# A nanobody on the helical face of a PadR-domain protein

The surface covered by this nanobody was largely helical, drawing on the beginning, middle and end of the target chain and mixing hydrophobic side chains with polar and charged ones. The target was a PadR N-terminal domain-containing transcription regulator from the TACK group.

Target sequence: MVEIVRSFLNTINTIIILWLLSVKPRHGYEIMKEIERLTGVSLNPGVVYPFLHRLEEEGFALSRRVKEKNKTRRCYFLTAEGKRLFNRLRSLFKKRLRVFAESLMYNSRSE

Starting nanobody: QVQLVESGGGLVQPGGSLRLSCAASGFFLENYIMAWFRQAPGKEREGVSWLVVINGRTTYVDSVKDRFTISRHNANNTVYLQMNMLKPEDTAIYYCAAIPLLLDYRRPGPEHYWGQGTQVTVSS

A model of the two together, with the target as the first chain:
Amino acid sequence: MVEIVRSFLNTINTIIILWLLSVKPRHGYEIMKEIERLTGVSLNPGVVYPFLHRLEEEGFALSRRVKEKNKTRRCYFLTAEGKRLFNRLRSLFKKRLRVFAESLMYNSRSE
Amino acid sequence: QVQLVESGGGLVQPGGSLRLSCAASGFFLENYIMAWFRQAPGKEREGVSWLVVINGRTTYVDSVKDRFTISRHNANNTVYLQMNMLKPEDTAIYYCAAIPLLLDYRRPGPEHYWGQGTQVTVSS
């Protein structure tokens, strides 16, 4: 039970990060705030920023510096390859959730 | 929960080959990197090879590049490490690992899943 919940949360966080980057360029602080808003759980900056860096190293994301007020911040967005990764991961996860939900519904029906 | 069981280790002469297997099970393995790490006597556990499950991309440390091949069978979630042209310095306990995509995969971490390990000995 605990392990499957942890796997579920790791997957959701990964999908949310990729989804946010697919919509528009984002800096890491914004990503962390959106994750907390959507899930109710904070994600550590020590997880988010290294992940963004790896996405860029692997060709799934690009970054650019953006001036906001008196700061320059690095914002990330998905490449075409990154969007394909996102869509594939999301699609397979959705299928897995449907099977899981059907299992829960079966037990409820047999009540 | 991710469960990993390694097999295929043994004793082999320099220049020989072995194929390691890792049977994996878990809720959504597509969100993982499957990896092989090794630990030689007196040394820290070090990464050897990585396979990103969702897209099949592979990477290797330089010392094993072109000699080792990591692969996966889609149907049964088994990951292999084909080790060719083995050298005495490849002697180690080899561990299968599963690492969520979101986490750092190059070094061992507390949220990584590990098998029990399998001994590979390369000796003349």

Residues are numbered sequentially along each chain, without an antibody numbering scheme. All structures and binding effects here were computed, and none was tested by experiment. Each round made one substitution in the incumbent, the best design up to that point, and compared the two.

## CDR1 and CDR2 against the helices

In round 1, the form of the binder with F to I at position 28 was predicted to grip the target far less tightly. In CDR1, F28 had rested against the target's T11, L89, L92, F93 and R96, whereas the variant could not be docked reliably. A smaller, branched side chain probably could not span the patch that the ring covered.

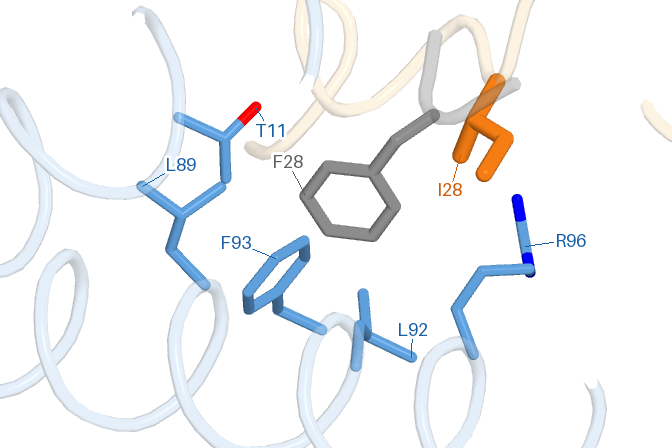
F to I at position 28, laid onto the earlier pose near target T11, L89, L92, F93 and R96, with the old side chain gray, the new one orange and target residues blue. Only one of the repeated predictions is pictured each time, with dashes for its possible hydrogen bonds; the text follows the consensus of the predictions, so the two can differ.

From what the model said in round 2, N to I at position 55 likely diminished binding greatly. This CDR2 asparagine had only grazed the target's F60 and L85, yet without it the binder found no dependable placement. Such faint contacts did not explain so large a loss.

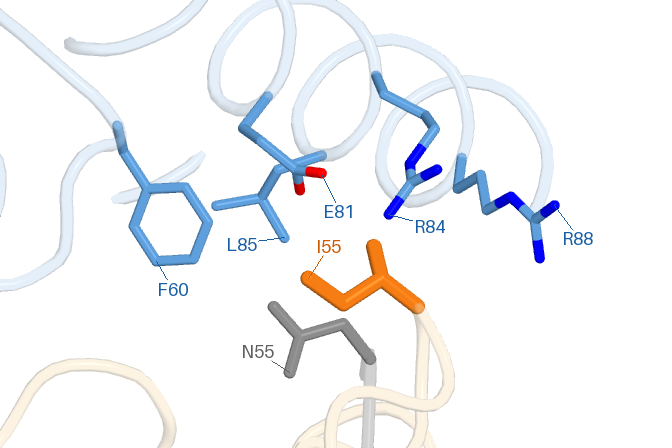
N to I at position 55, with target F60, E81, R84, L85 and R88.

Judged against the incumbent, E to F at position 30 gave a much looser predicted hold in round 3. In CDR1, E30 had formed a salt bridge with the target's R96, and the variant had no trustworthy binding geometry. An uncharged ring cannot supply that charge pairing, which may have helped position the loop.

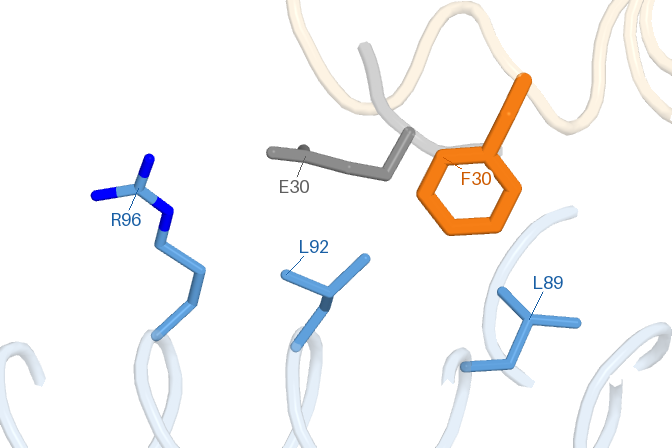
E to F at position 30, with target L89, L92 and R96.

## CDR3 and the neighboring loops

With P to L at position 100, the round 4 binder was expected to grip less tightly. Leucine lay against the target's N10 just as proline had, but binder F27 lost its backbone hydrogen bond to target R96, and binder L103 left target V47. Proline restricts the backbone, so it may have held CDR3 in a useful shape.

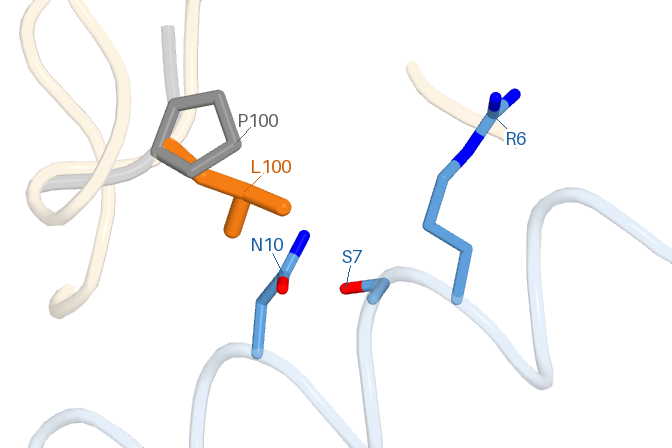
P to L at position 100, with target R6, S7 and N10.

In round 5, the model indicated that N to D-like polarity aside, N to be placed at position 102 mattered: L to N at position 102 likely weakened binding severely. This CDR3 leucine had nestled against the target's L43, V47 and F51, with its backbone hydrogen-bonded to R54. The variant's placement was uncertain, plausibly because a polar amide is costly to bury among hydrophobic side chains.

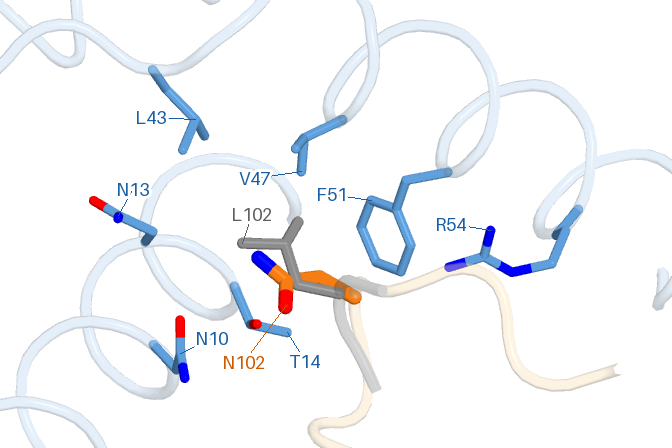
L to N at position 102, laid onto the earlier pose near target L43, V47, F51 and R54.

Compared with the incumbent, L to G at position 102 left the modeled hold far looser in round 6. Again no reliable complex emerged. Glycine has nothing to offer the target's L43, V47 and F51, so avoiding a polar side chain was apparently not enough: the site seemed to need filling.

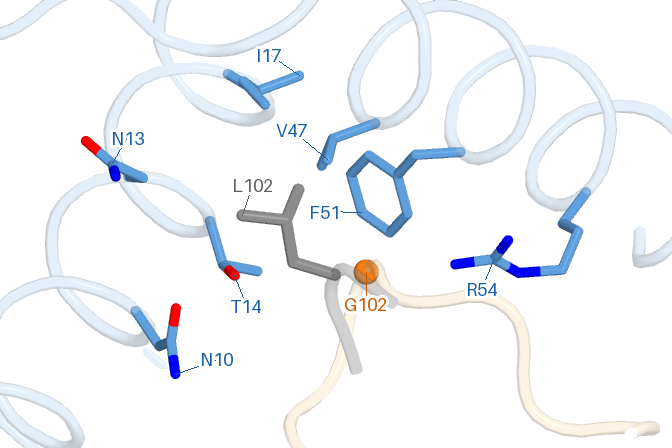
L to G at position 102, laid onto the earlier pose near target I17, V47, F51 and R54.

The round 7 binder, carrying N to L at position 55, had a far weaker predicted grip. Like isoleucine before it, leucine gave no convincing arrangement on the target. Since asparagine scarcely reached the target's F60 and L85, its value may have lain in shaping CDR2 or keeping that spot polar.

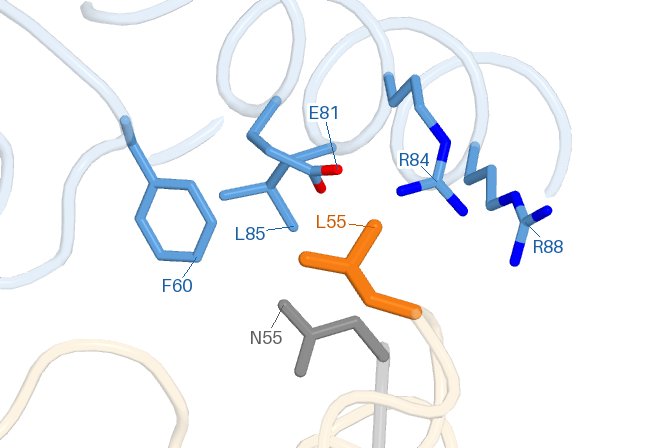
N to L at position 55, with target F60, E81, R84, L85 and R88.

According to the model, L to M at position 102 likely diminished binding in round 8. Methionine kept leucine's packing and also reached the target's N13 and I17, but the backbone hydrogen bond to target R54 disappeared. Binder N31 gained a hydrogen bond to target T14, while binder E30 lost its salt bridge to target R96. Hydrophobic bulk probably explained why methionine fared better than asparagine or glycine, though leucine's shape seemed to fit best.

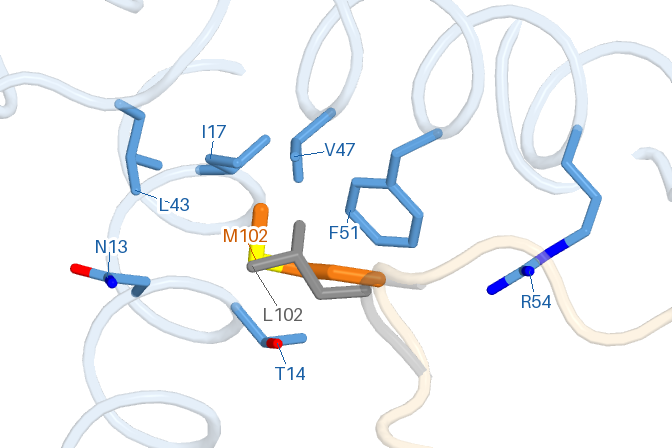
L to M at position 102, with target N13, I17, L43, V47, F51 and R54.

## Polar and charged contacts

Set beside the incumbent in round 9, N to D at position 31 produced a looser computed hold. In CDR1, N31 had touched and hydrogen-bonded to the target's T11; aspartate instead paired with the target's R96. Binder E111 gained a salt bridge to target R6, but binder F27 lost its packing and backbone bond with target R96, and binder F28 left target T11. The new charge pairs apparently did not repay the disturbance to CDR1.

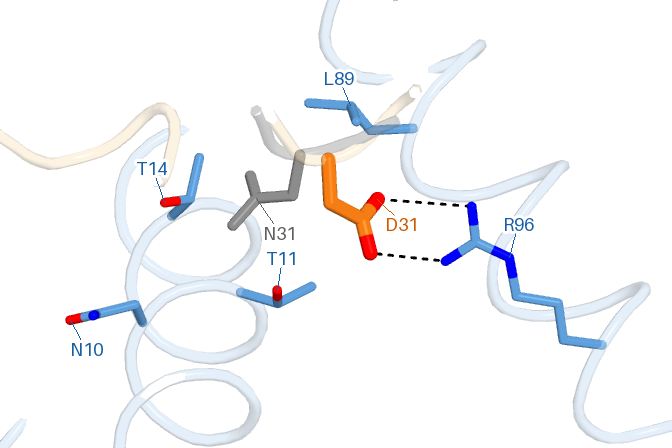
N to D at position 31, with target N10, T11, T14, L89 and R96.

In round 10, the form with R to H at position 57 was predicted to grip much less tightly. This CDR2 arginine had lain against the target's E58 and formed a salt bridge with it, and the variant could not be placed with confidence. Histidine is shorter and mostly neutral, so it probably lacked the reach and charge for this acidic site.

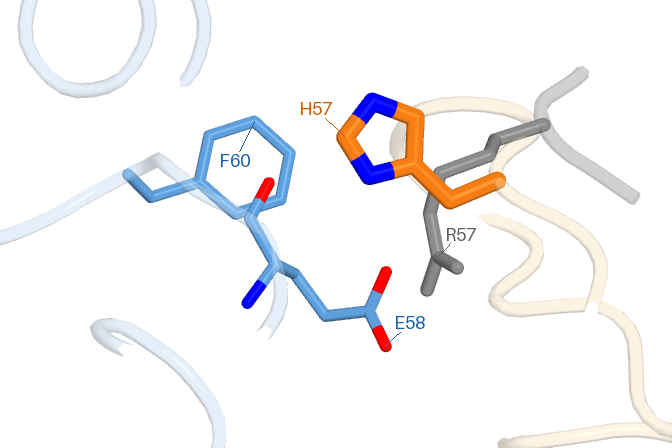
R to H at position 57, with target E58 and F60.

The model suggested that Y to Q at position 105, in round 11, likely cut binding sharply. The CDR3 tyrosine had leaned on the target's R54, and glutamine left the docking unresolved. Aromatic rings make good partners for arginine's flat, charged end, an interaction that an amide would be unlikely to match.

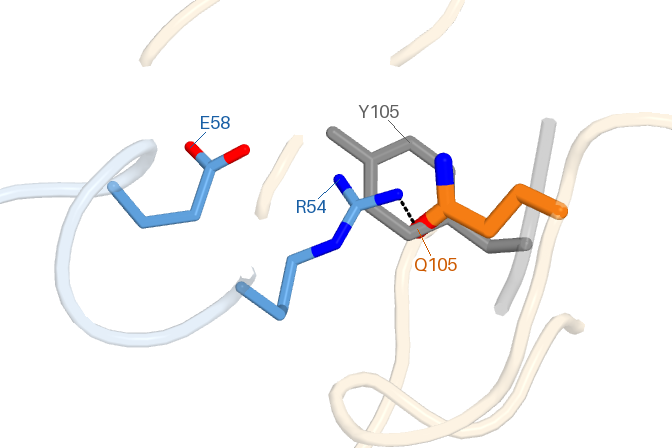
Y to Q at position 105, with target R54 and E58.

## The packing surfaces of CDR3 and CDR1

Judged against the incumbent, L to Y at position 103 gave a firmer predicted hold in round 12. Tyrosine preserved this CDR3 residue's packing on the target's V47 and its backbone hydrogen bond to R54, while adding packing and a hydrogen bond with target N10. Binder R57 traded its salt bridge with target E58 for a bond to that residue's backbone. A ring with a polar tip seemed well suited to this partly hydrophobic, partly polar site. The variant became the incumbent.

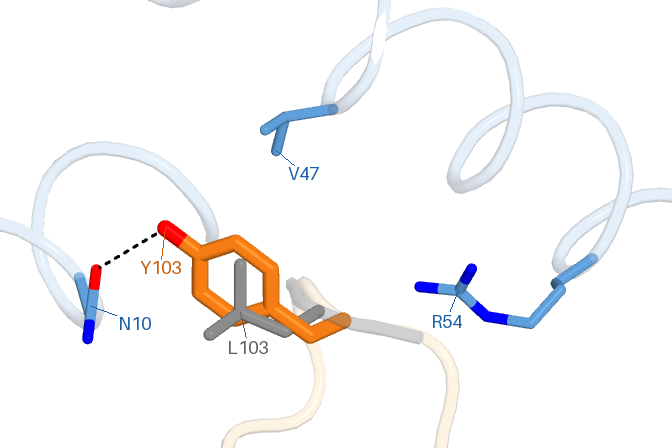
L to Y at position 103, with target N10, V47 and R54.

The round 13 form, with F to L at position 28, was expected to grip less tightly. Leucine still met the target's L92, F93 and R96 but no longer reached T11 or L89. Binder E30 newly touched target L92, and binder R57 recovered its salt bridge to target E58, without making up the loss. Leucine was less damaging than isoleucine had been, but both results suggested that the patch favored a full ring.

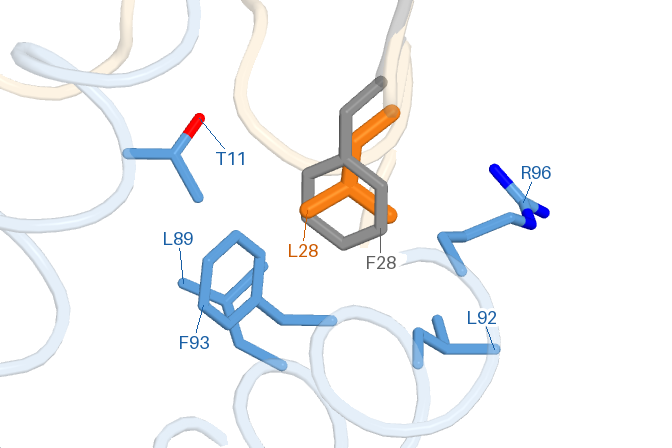
F to L at position 28, with target T11, L89, L92, F93 and R96.

From what the model said in round 14, L to F at position 101 likely enhanced binding. Leucine at this CDR3 position had contributed only a backbone hydrogen bond to the target's R54. Phenylalanine kept it and settled against the target's F51, L55, F60 and L85, apparently filling an unused hydrophobic hollow. Binder N55 now packed against target L85, and binder E30 against target L92. Binder F27 lost its backbone bond to target R96, and binder L102 left target L43. The new incumbent carried both F101 and Y103.

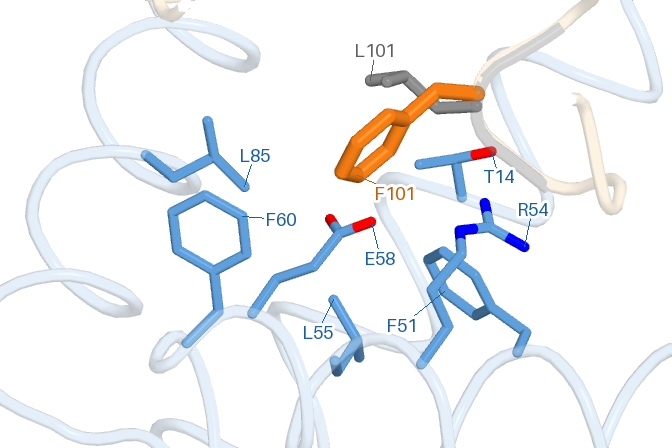
L to F at position 101, with target F51, R54, L55, F60 and L85.

## CDR2 and the flanks of CDR1

Measured against the incumbent's modeled hold, I to V at position 54 was neither firmer nor looser in round 15. In CDR2, valine reproduced isoleucine's packing against the target's L85, R88 and L89, along with the backbone hydrogen bond to R88. The extra carbon seemed dispensable, but with no gain the incumbent kept I54.

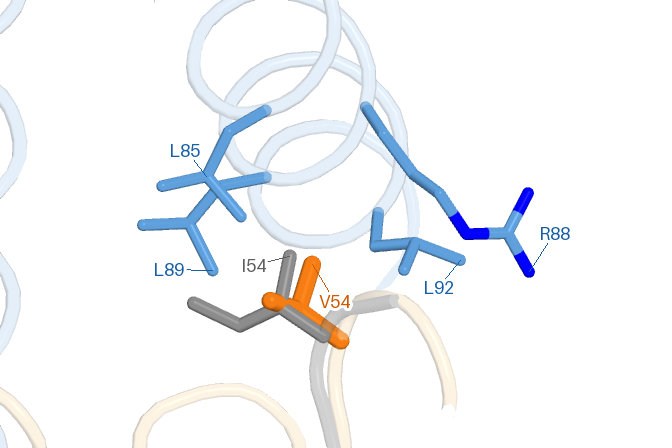
I to V at position 54, with target L85, R88, L89 and L92.

In round 16, the binder with I to D at position 54 was predicted to grip far less tightly. Isoleucine's contacts gave way to a complex the model could not settle. Although the target's R88 offered a positive charge nearby, a carboxylate probably sat poorly against its L85 and L89. This position seemed to tolerate a smaller side chain provided it stayed hydrophobic.

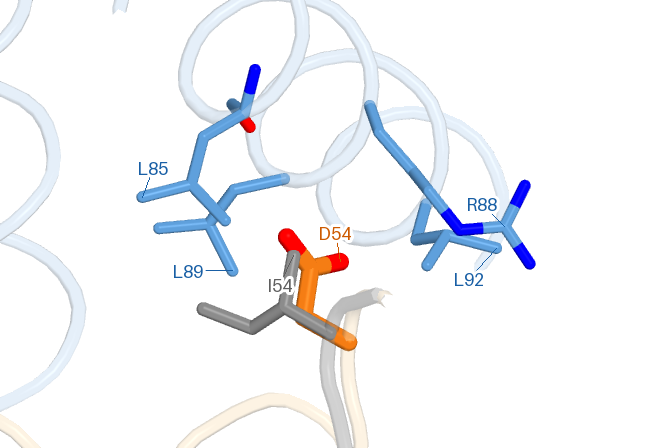
I to D at position 54, laid onto the earlier pose near target L85, R88, L89 and L92.

By the model's account, F to I at position 27 likely diminished binding greatly in round 17. In the incumbent, this CDR1 ring lay against the target's F8 and F93, whereas isoleucine made no lasting contact. Salt bridges from binder E30 to target R96 and from binder R106 to target E57 also vanished, though binder N31 gained a hydrogen bond to target T14. The aromatic cluster may have steadied the wider interface.

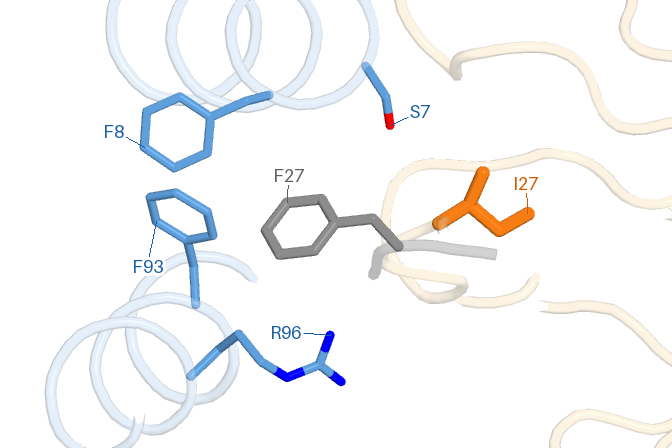
F to I at position 27, with target S7, F8, F93 and R96.

Relative to the incumbent, V to L at position 52 made the computed hold firmer in round 18. Valine at this CDR2 position had no consistent contact with the target, while leucine reached the target's F60. The longer side chain probably closed a gap beside the hollow occupied by binder F101. This variant became the incumbent.

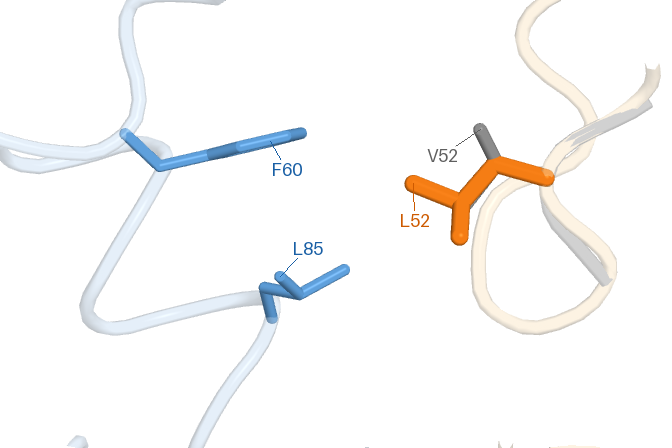
V to L at position 52, with target F60 and L85.

The round 19 form, with Y to F at position 32, was predicted to grip about as tightly as the incumbent. Without its hydroxyl, this CDR1 ring lost its hydrogen bond to the target's S7 and merely brushed that residue. Binder N31 gained contact with target L89, while binder P100 left target N10. The hydrogen bond seemed to add little overall, and the incumbent retained Y32.

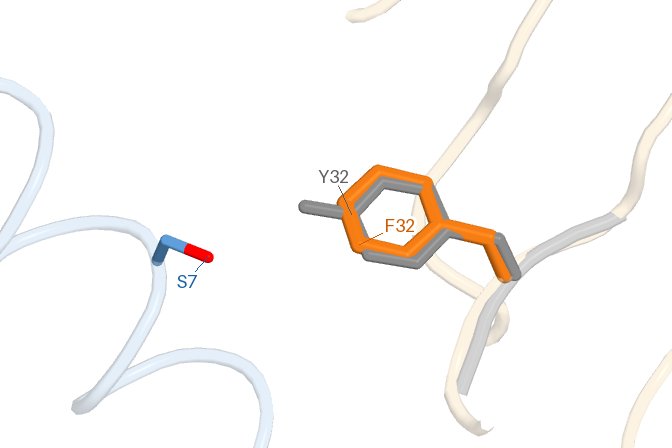
Y to F at position 32, with target S7.

## The interface as a whole

The best design combined L to Y at position 103, L to F at position 101 and V to L at position 52. Its interface was modeled with confidence, and its predicted binding was far better than the starting nanobody's.

Final nanobody: QVQLVESGGGLVQPGGSLRLSCAASGFFLENYIMAWFRQAPGKEREGVSWLLVINGRTTYVDSVKDRFTISRHNANNTVYLQMNMLKPEDTAIYYCAAIPFLYDYRRPGPEHYWGQGTQVTVSS

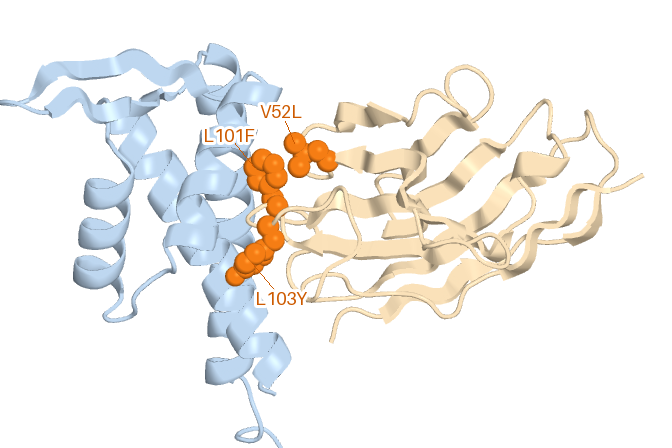
The final complex, with the target pale blue, the binder pale orange and side chains that differ from the start shown as orange spheres.

The predictions favored aromatic rings in CDR1, with binder F27 against the target's F8 and F93, and binder F28 spanning target T11, L89, L92, F93 and R96. In CDR3 they favored F101 in the hollow around target F51, L55, F60 and L85, leucine at 102 against target V47 and F51, Y103 reaching target N10, and Y105 on target R54. In CDR2 they favored leucine at 52 beside target F60, and isoleucine or valine at 54 against target L85 and L89.

Around this packing, the model preferred binder E30 paired with target R96, a neutral N31 at target T11, and the long, positive R57, which ended up bonded to the backbone of target E58 and paired with target E81. Binder N55 and P100 were best left alone, while position 32 accepted tyrosine or phenylalanine. The predictions argued against swapping contacting rings for smaller side chains, placing polar groups on hydrophobic patches, and accepting new contacts at the cost of backbone hydrogen bonds to target R54.